Student: The target is a DUF370 domain-containing protein from Thermotogota: MDRVVNVGFESFVVKDRILAVLPVESSAVRRLKQLGMETGKIVNLTFGKRTKAILITNSGHVIFSFLPPKRIIEKLFRN

The starting antibody Fv, numbered sequentially along each chain, is: VH: QVQLVQSGAEVKKPGASVKVSCKASGYTFTSYPIHWVRQAPGQGLEWMGYIDPENGATKYNEKFRGKATMTSDTSASTAYMELSSLRSDDTAVYYCARDDYGLFFLQYWGQGTTVTVSS VL: DIVMTQSPSTLSASVGDRVTITCKASQDIYGFLAWYQQKPGKAPKLLISDATYLQSGVPSRFSGSGSGTEFTLTISSLQPDDFATYFCQQHFRTPPTFGQGTKLEIK

Tutor: Nothing here is measured in a lab: the structures are computed, and each effect is judged from the predicted interface.

Student: The first round puts tryptophan in place of heavy-chain Pro33. Should I worry about binding?

Tutor: Yes, it is predicted to worsen. Proline rests against target Phe9, whereas the tryptophan variant cannot be placed reliably. The large ring may simply lack room. The starting design remains the parent sequence.

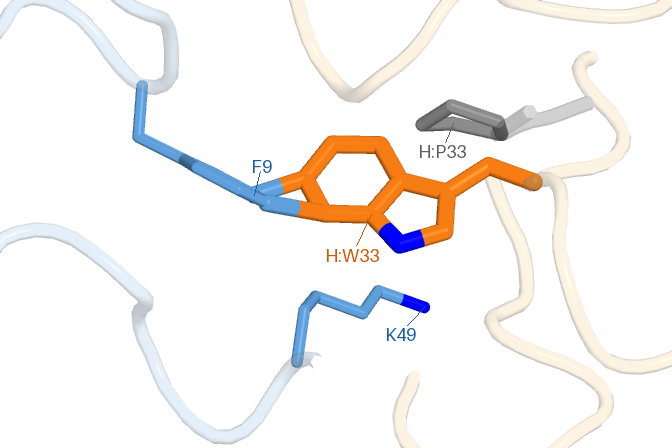
Tryptophan in place of heavy-chain Pro33 near target Phe9 and Lys49, with the old side chain gray, the new one orange and target residues blue. Throughout, dashed lines are the polar contacts of just the one model drawn; the text counts only contacts that most of the models share.

Student: Summarise the effect of lysine in place of light-chain Gly31.

Tutor: Enhanced predicted binding. Glycine hydrogen-bonds to target Asp2 through its backbone, while lysine lies against that residue, plausibly helped by their opposite charges. The mutation joins the parent sequence.

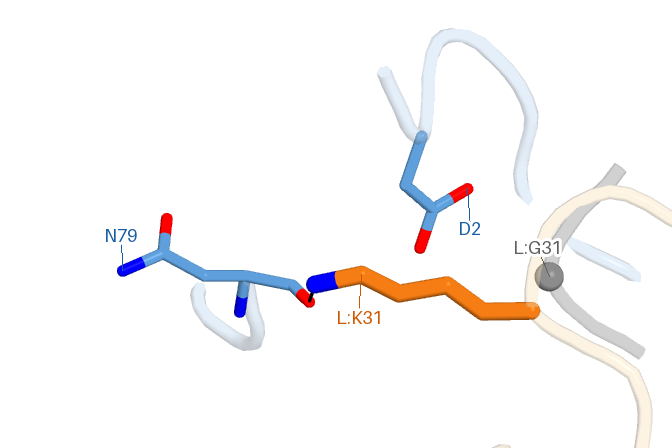
Lysine in place of light-chain Gly31, with target Asp2 and Asn79.

Student: Does binding survive arginine in place of heavy-chain Glu54, together with tyrosine in place of light-chain Arg93?

Tutor: No, it is predicted to weaken sharply, so neither is kept. Glu54 forms a salt bridge with target Lys49 and hydrogen-bonds to the backbone of target Arg50; Arg93 only grazes target Glu10. The variant has no dependable bound structure. Repulsion between arginine and Lys49 is plausible, but the two mutations are not separated.

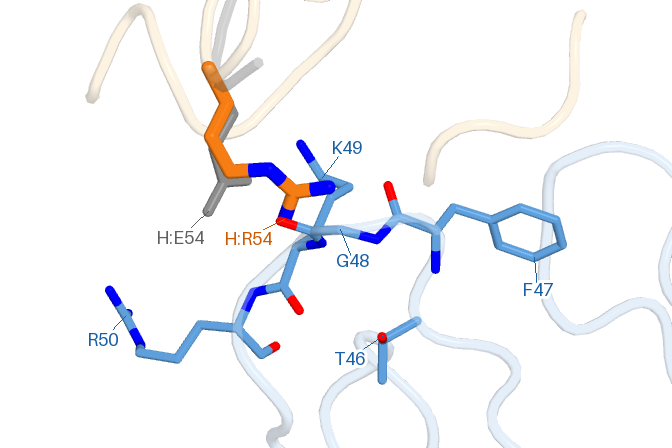
Arginine in place of heavy-chain Glu54, laid onto the parent's pose near target Lys49 and Arg50.

Student: Is tyrosine in place of heavy-chain Phe105 worse than the parent sequence?

Tutor: No, it is predicted to bind better, and it is kept. This CDR-H3 phenylalanine has no consistent partner on the target. Tyrosine retains the ring and adds a hydroxyl, and its new hydrogen bond to target Lys75 probably explains the gain.

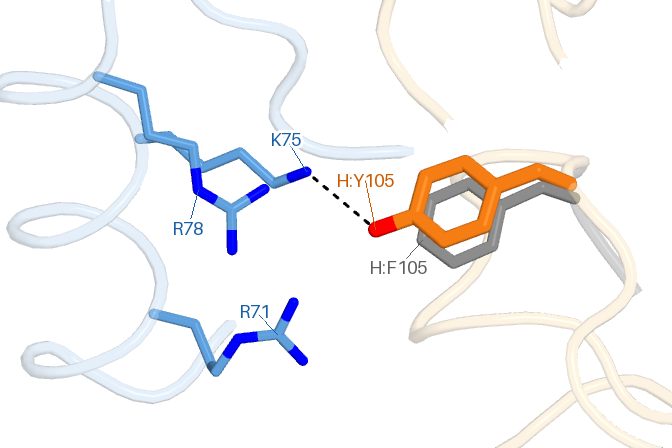
Tyrosine in place of heavy-chain Phe105, with target Arg71, Lys75 and Arg78.

Student: Is weaker binding predicted with aspartate in place of heavy-chain Ser31 and glutamate in place of heavy-chain Leu103?

Tutor: No, better binding is expected, and both carry forward. Serine only brushes target Lys49 and Lys52, while aspartate forms a salt bridge with Lys52. Glutamate keeps leucine's contact with target Asn6, adds a hydrogen bond to it and pairs with target Lys75. That lysine lets go of light-chain Asp50 and heavy-chain Tyr105, which now bonds to target Arg71. Both acids seem to suit their basic neighbours, though neither can take sole credit.

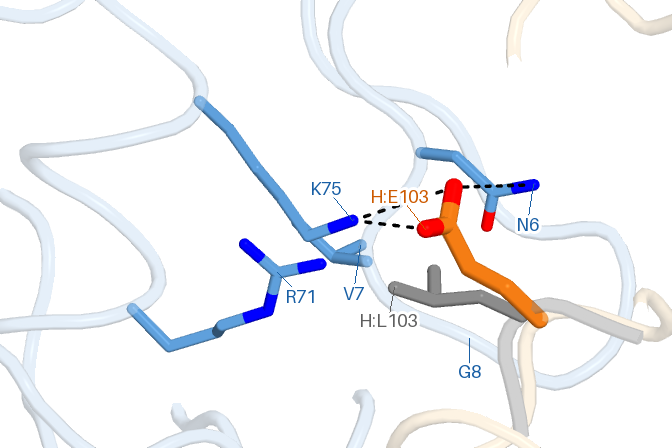
Glutamate in place of heavy-chain Leu103, with target Asn6, Arg71 and Lys75.

Student: Is tyrosine in place of heavy-chain Glu54 an improvement?

Tutor: No, it is a predicted step backward, so glutamate stays. The ring lies against target Gly48 and Lys49, but the salt bridge to Lys49 and the bond to Arg50's backbone disappear. Heavy-chain Asn55 also loses its bond to Gly48's backbone. Packing apparently cannot replace the negative charge.

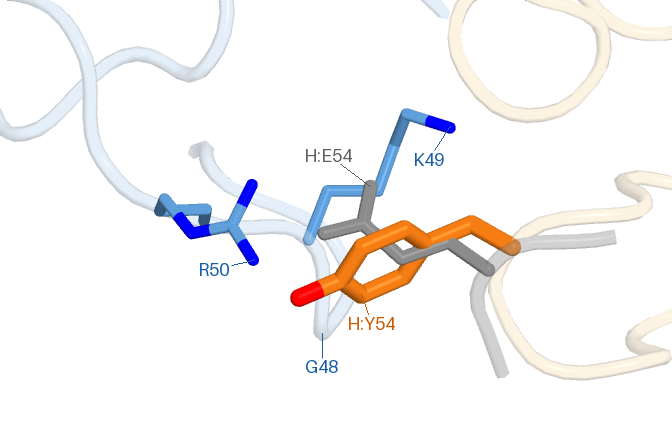
Tyrosine in place of heavy-chain Glu54, with target Gly48, Lys49 and Arg50.

Student: Might alanine in place of heavy-chain Pro33 wreck binding?

Tutor: No, predicted binding is about the same, and the parent sequence stands. Alanine hardly reaches target Phe9, so proline's closer contact seems dispensable. Taken with tryptophan, this suggests that staying small matters more.

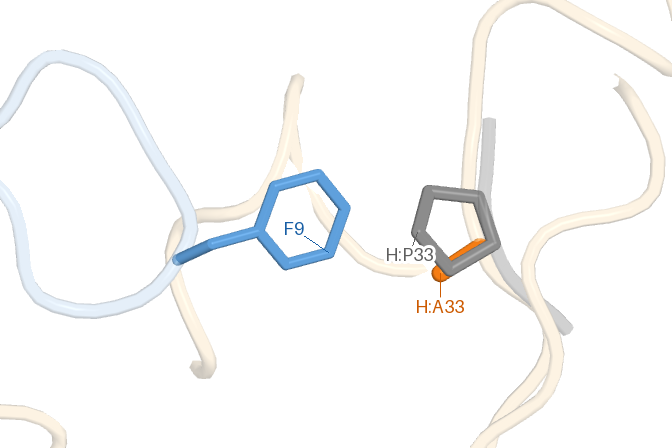
Alanine in place of heavy-chain Pro33, with target Phe9.

Student: What is the consequence of aspartate in place of heavy-chain Tyr50?

Tutor: Greatly reduced predicted binding, so tyrosine stays. Its ring sits against target Phe9, while aspartate makes no lasting contact, and light-chain Thr94 loses its packing against target Glu10. A short, charged side chain is probably a poor partner for a hydrophobic ring.

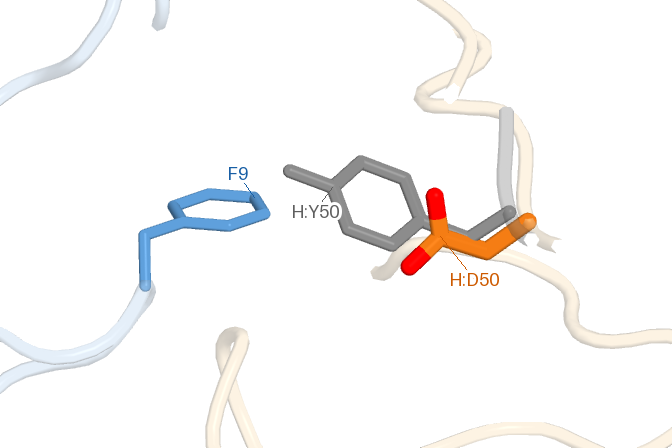
Aspartate in place of heavy-chain Tyr50, with target Phe9.

Student: The next round has aspartate in place of heavy-chain Glu103, tyrosine in place of heavy-chain Phe104 and arginine in place of light-chain Phe32. Does binding come through intact?

Tutor: Yes, and it is predicted to improve, so all three enter the parent sequence. Aspartate still pairs with target Lys75 and touches target Asn6, though without the hydrogen bond. Tyrosine keeps the contact with target Phe9 and adds packing and a hydrogen bond to target Glu10.

Light-chain Phe32 lies against target Val4, Asn6 and Phe12. Arginine retains Phe12, bonds to Val4's backbone and takes over a salt bridge to target Asp2 from light-chain Lys31. The new polar contacts may outweigh light-chain Asp50 now sitting near the like-charged Asp2, but each mutation's share is unknown.

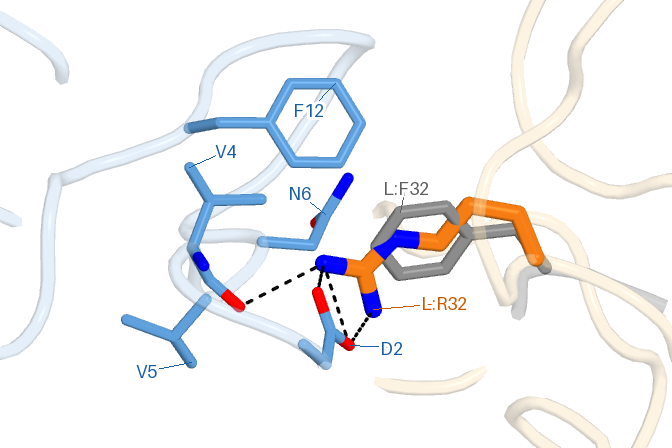
Arginine in place of light-chain Phe32, with target Asp2, Val4, Asn6 and Phe12.

Student: Is tryptophan in place of heavy-chain Gly102 predicted to make a worse binder?

Tutor: Yes, far worse in the prediction, and it is dropped. Glycine makes a backbone-to-backbone hydrogen bond with target Phe9. Tryptophan instead leans on target Lys49 and Phe66, and heavy-chain Pro33 and Tyr50 both lose Phe9. Despite new bonds elsewhere, its bulk appears to disrupt the fit around that ring.

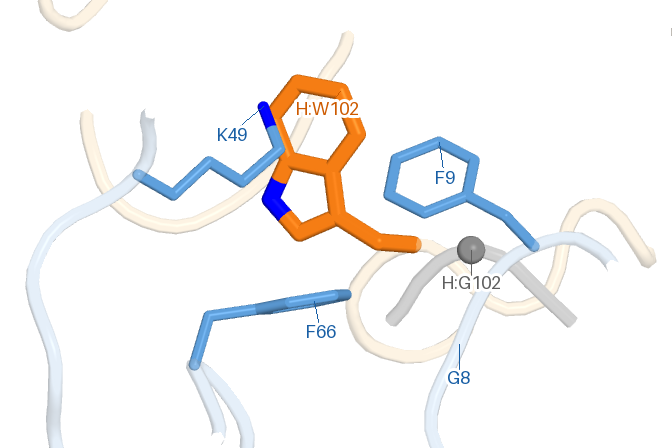
Tryptophan in place of heavy-chain Gly102, with target Phe9, Lys49 and Phe66.

Student: Would predicted binding drop with serine in place of heavy-chain Asp52, leucine in place of heavy-chain Tyr104 and phenylalanine in place of light-chain Arg32?

Tutor: Yes, much weaker binding is predicted, and none is kept. Serine loses aspartate's salt bridge to target Lys49. Leucine gives up the packing against target Phe9 and the hydrogen bond to target Glu10. Phenylalanine touches target Val4 and Phe12 but lacks arginine's polar bonds, although light-chain Lys31 regains its salt bridge to target Asp2. Any of these losses could contribute.

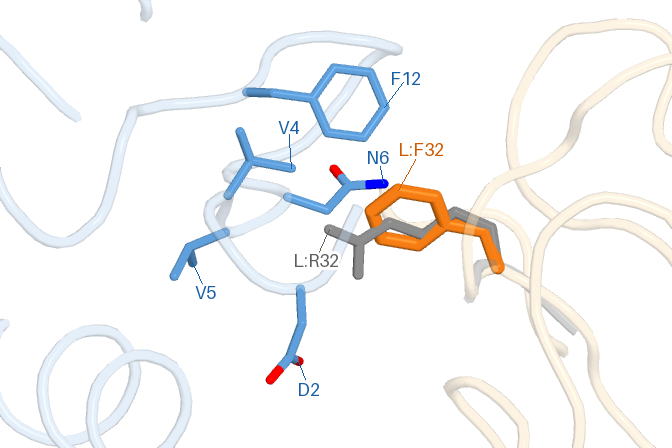
Phenylalanine in place of light-chain Arg32, with target Asp2, Val4 and Phe12.

Student: Do glutamine in place of heavy-chain Tyr32 and glutamate in place of heavy-chain Tyr101 improve on the parent sequence?

Tutor: No, predicted binding falls, so both tyrosines stay. Tyr32 only skims target Lys49, and glutamine finds no stable partner. Tyr101 spans target Phe66, Leu67, Pro68 and Arg71; glutamate gains a salt bridge to Arg71 but abandons Phe66 and Pro68. Lost hydrophobic contact is a likely cause, though this round does not isolate it.

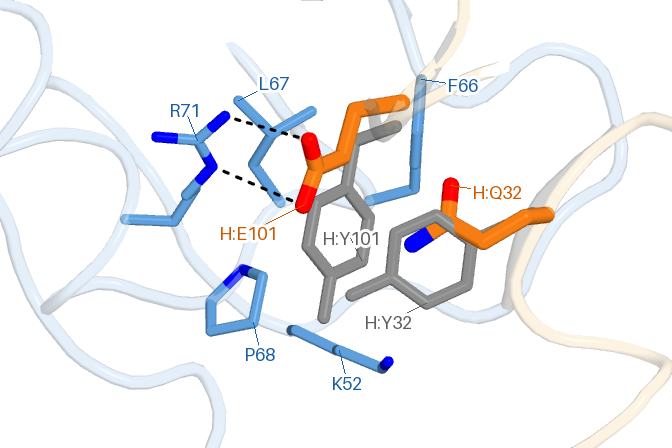
Glutamate in place of heavy-chain Tyr101 and glutamine in place of heavy-chain Tyr32, with target Lys52, Phe66, Leu67, Pro68 and Arg71.

Student: Should phenylalanine in place of heavy-chain Glu54 concern me?

Tutor: Yes, binding is predicted to worsen greatly, and glutamate stays. Phenylalanine cannot pair with target Lys49's charge, which fits the earlier results here. With no trustworthy model of this complex, contacts cannot explain why the drop is larger than with tyrosine.

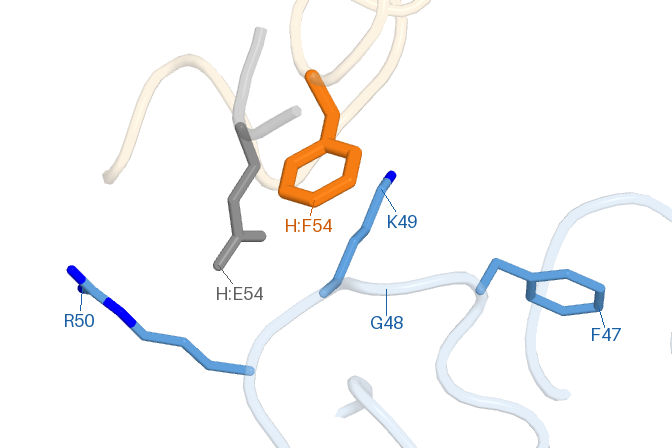
Phenylalanine in place of heavy-chain Glu54, with target Gly48, Lys49 and Arg50.

Student: Sum up tyrosine in place of heavy-chain Asn55, asparagine in place of heavy-chain Asp103 and tyrosine in place of light-chain Thr94.

Tutor: Much reduced predicted binding, leaving the parent sequence unchanged. Asn55 bonds to the backbone of target Phe47 and Gly48, Asp103 pairs with target Lys75, and Thr94 hydrogen-bonds to target Glu10. All are put at risk, but the variant's placement is too uncertain to say which are lost.

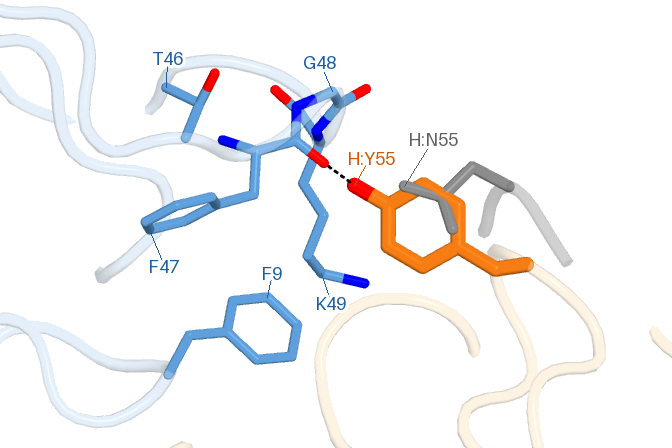
Tyrosine in place of heavy-chain Asn55, with target Phe47, Gly48 and Lys49.

Student: Does binding withstand glycine in place of heavy-chain Asp100, glycine in place of light-chain Arg32 and glutamate in place of light-chain Asp50?

Tutor: No, modelled binding weakens severely, and none carries forward. The glycines remove Asp100's salt bridge to target Arg71 and Arg32's hold on target Asp2, Val4 and Phe12. Glutamate pairs with target Lys75 where aspartate pairs with target Arg78. Removing the two side chains probably costs more than the rearranged contacts return, though the effects are entangled.

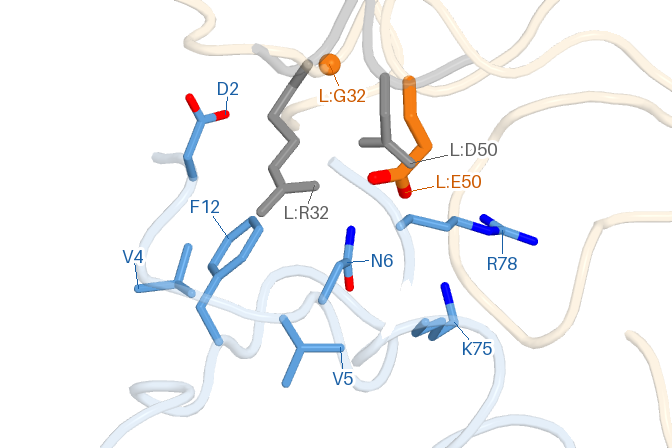
Glycine in place of light-chain Arg32 and glutamate in place of light-chain Asp50, with target Asp2, Val4, Phe12, Lys75 and Arg78.

Student: Is aspartate in place of heavy-chain Glu54 worse than the parent sequence?

Tutor: No, their predicted binding is comparable, and glutamate is retained. Aspartate keeps the packing and salt bridge with target Lys49. It loses the bond to target Arg50's backbone, and heavy-chain Asn55 loses its bond to target Gly48. Tyrosine loses those bonds too and fares worse, so the charge seems to be what counts.

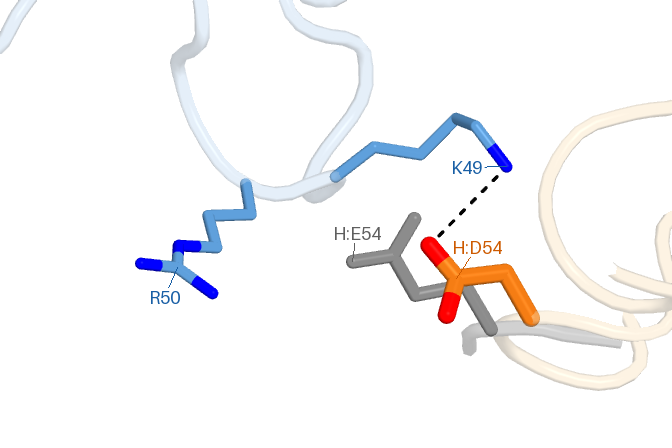
Aspartate in place of heavy-chain Glu54, with target Lys49 and Arg50.

Student: Which design ranks best overall?

Tutor: The one from round nine, predicted to bind far better than the start. It carries heavy-chain Asp31, Asp103, Tyr104 and Tyr105, with light-chain Lys31 and Arg32: VH: QVQLVQSGAEVKKPGASVKVSCKASGYTFTDYPIHWVRQAPGQGLEWMGYIDPENGATKYNEKFRGKATMTSDTSASTAYMELSSLRSDDTAVYYCARDDYGDYYLQYWGQGTTVTVSS VL: DIVMTQSPSTLSASVGDRVTITCKASQDIYKRLAWYQQKPGKAPKLLISDATYLQSGVPSRFSGSGSGTEFTLTISSLQPDDFATYFCQQHFRTPPTFGQGTKLEIK

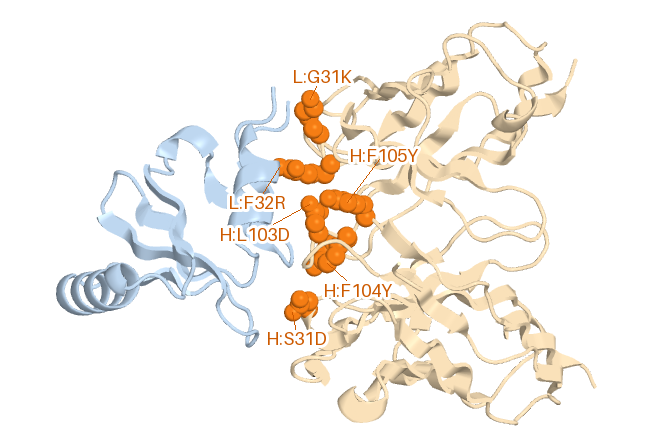
The whole final complex, with the target pale blue, the binder pale orange and side chains that differ from the start as orange spheres.

Student: So what does this target want from a binder?

Tutor: The predictions favor acids facing its basic residues: heavy-chain Asp52 and either acid at 54 for target Lys49, and heavy-chain Asp31, Asp100 and Asp103 for target Lys52, Arg71 and Lys75 respectively. Near target Asp2 they favor positive charge, from light-chain Lys31 and Arg32. Several of these preferences rest on combined mutations.

They also favor heavy-chain aromatics: Tyr50 and Tyr104 against target Phe9, Tyr101 across target Phe66 to Pro68, and Tyr105 hydrogen-bonding to target Arg71 and Arg78. In the heavy chain, they argue for keeping position 33 small and glycine at 102, and against putting an aromatic in place of the acid at 54 or an acid in place of the ring at 50.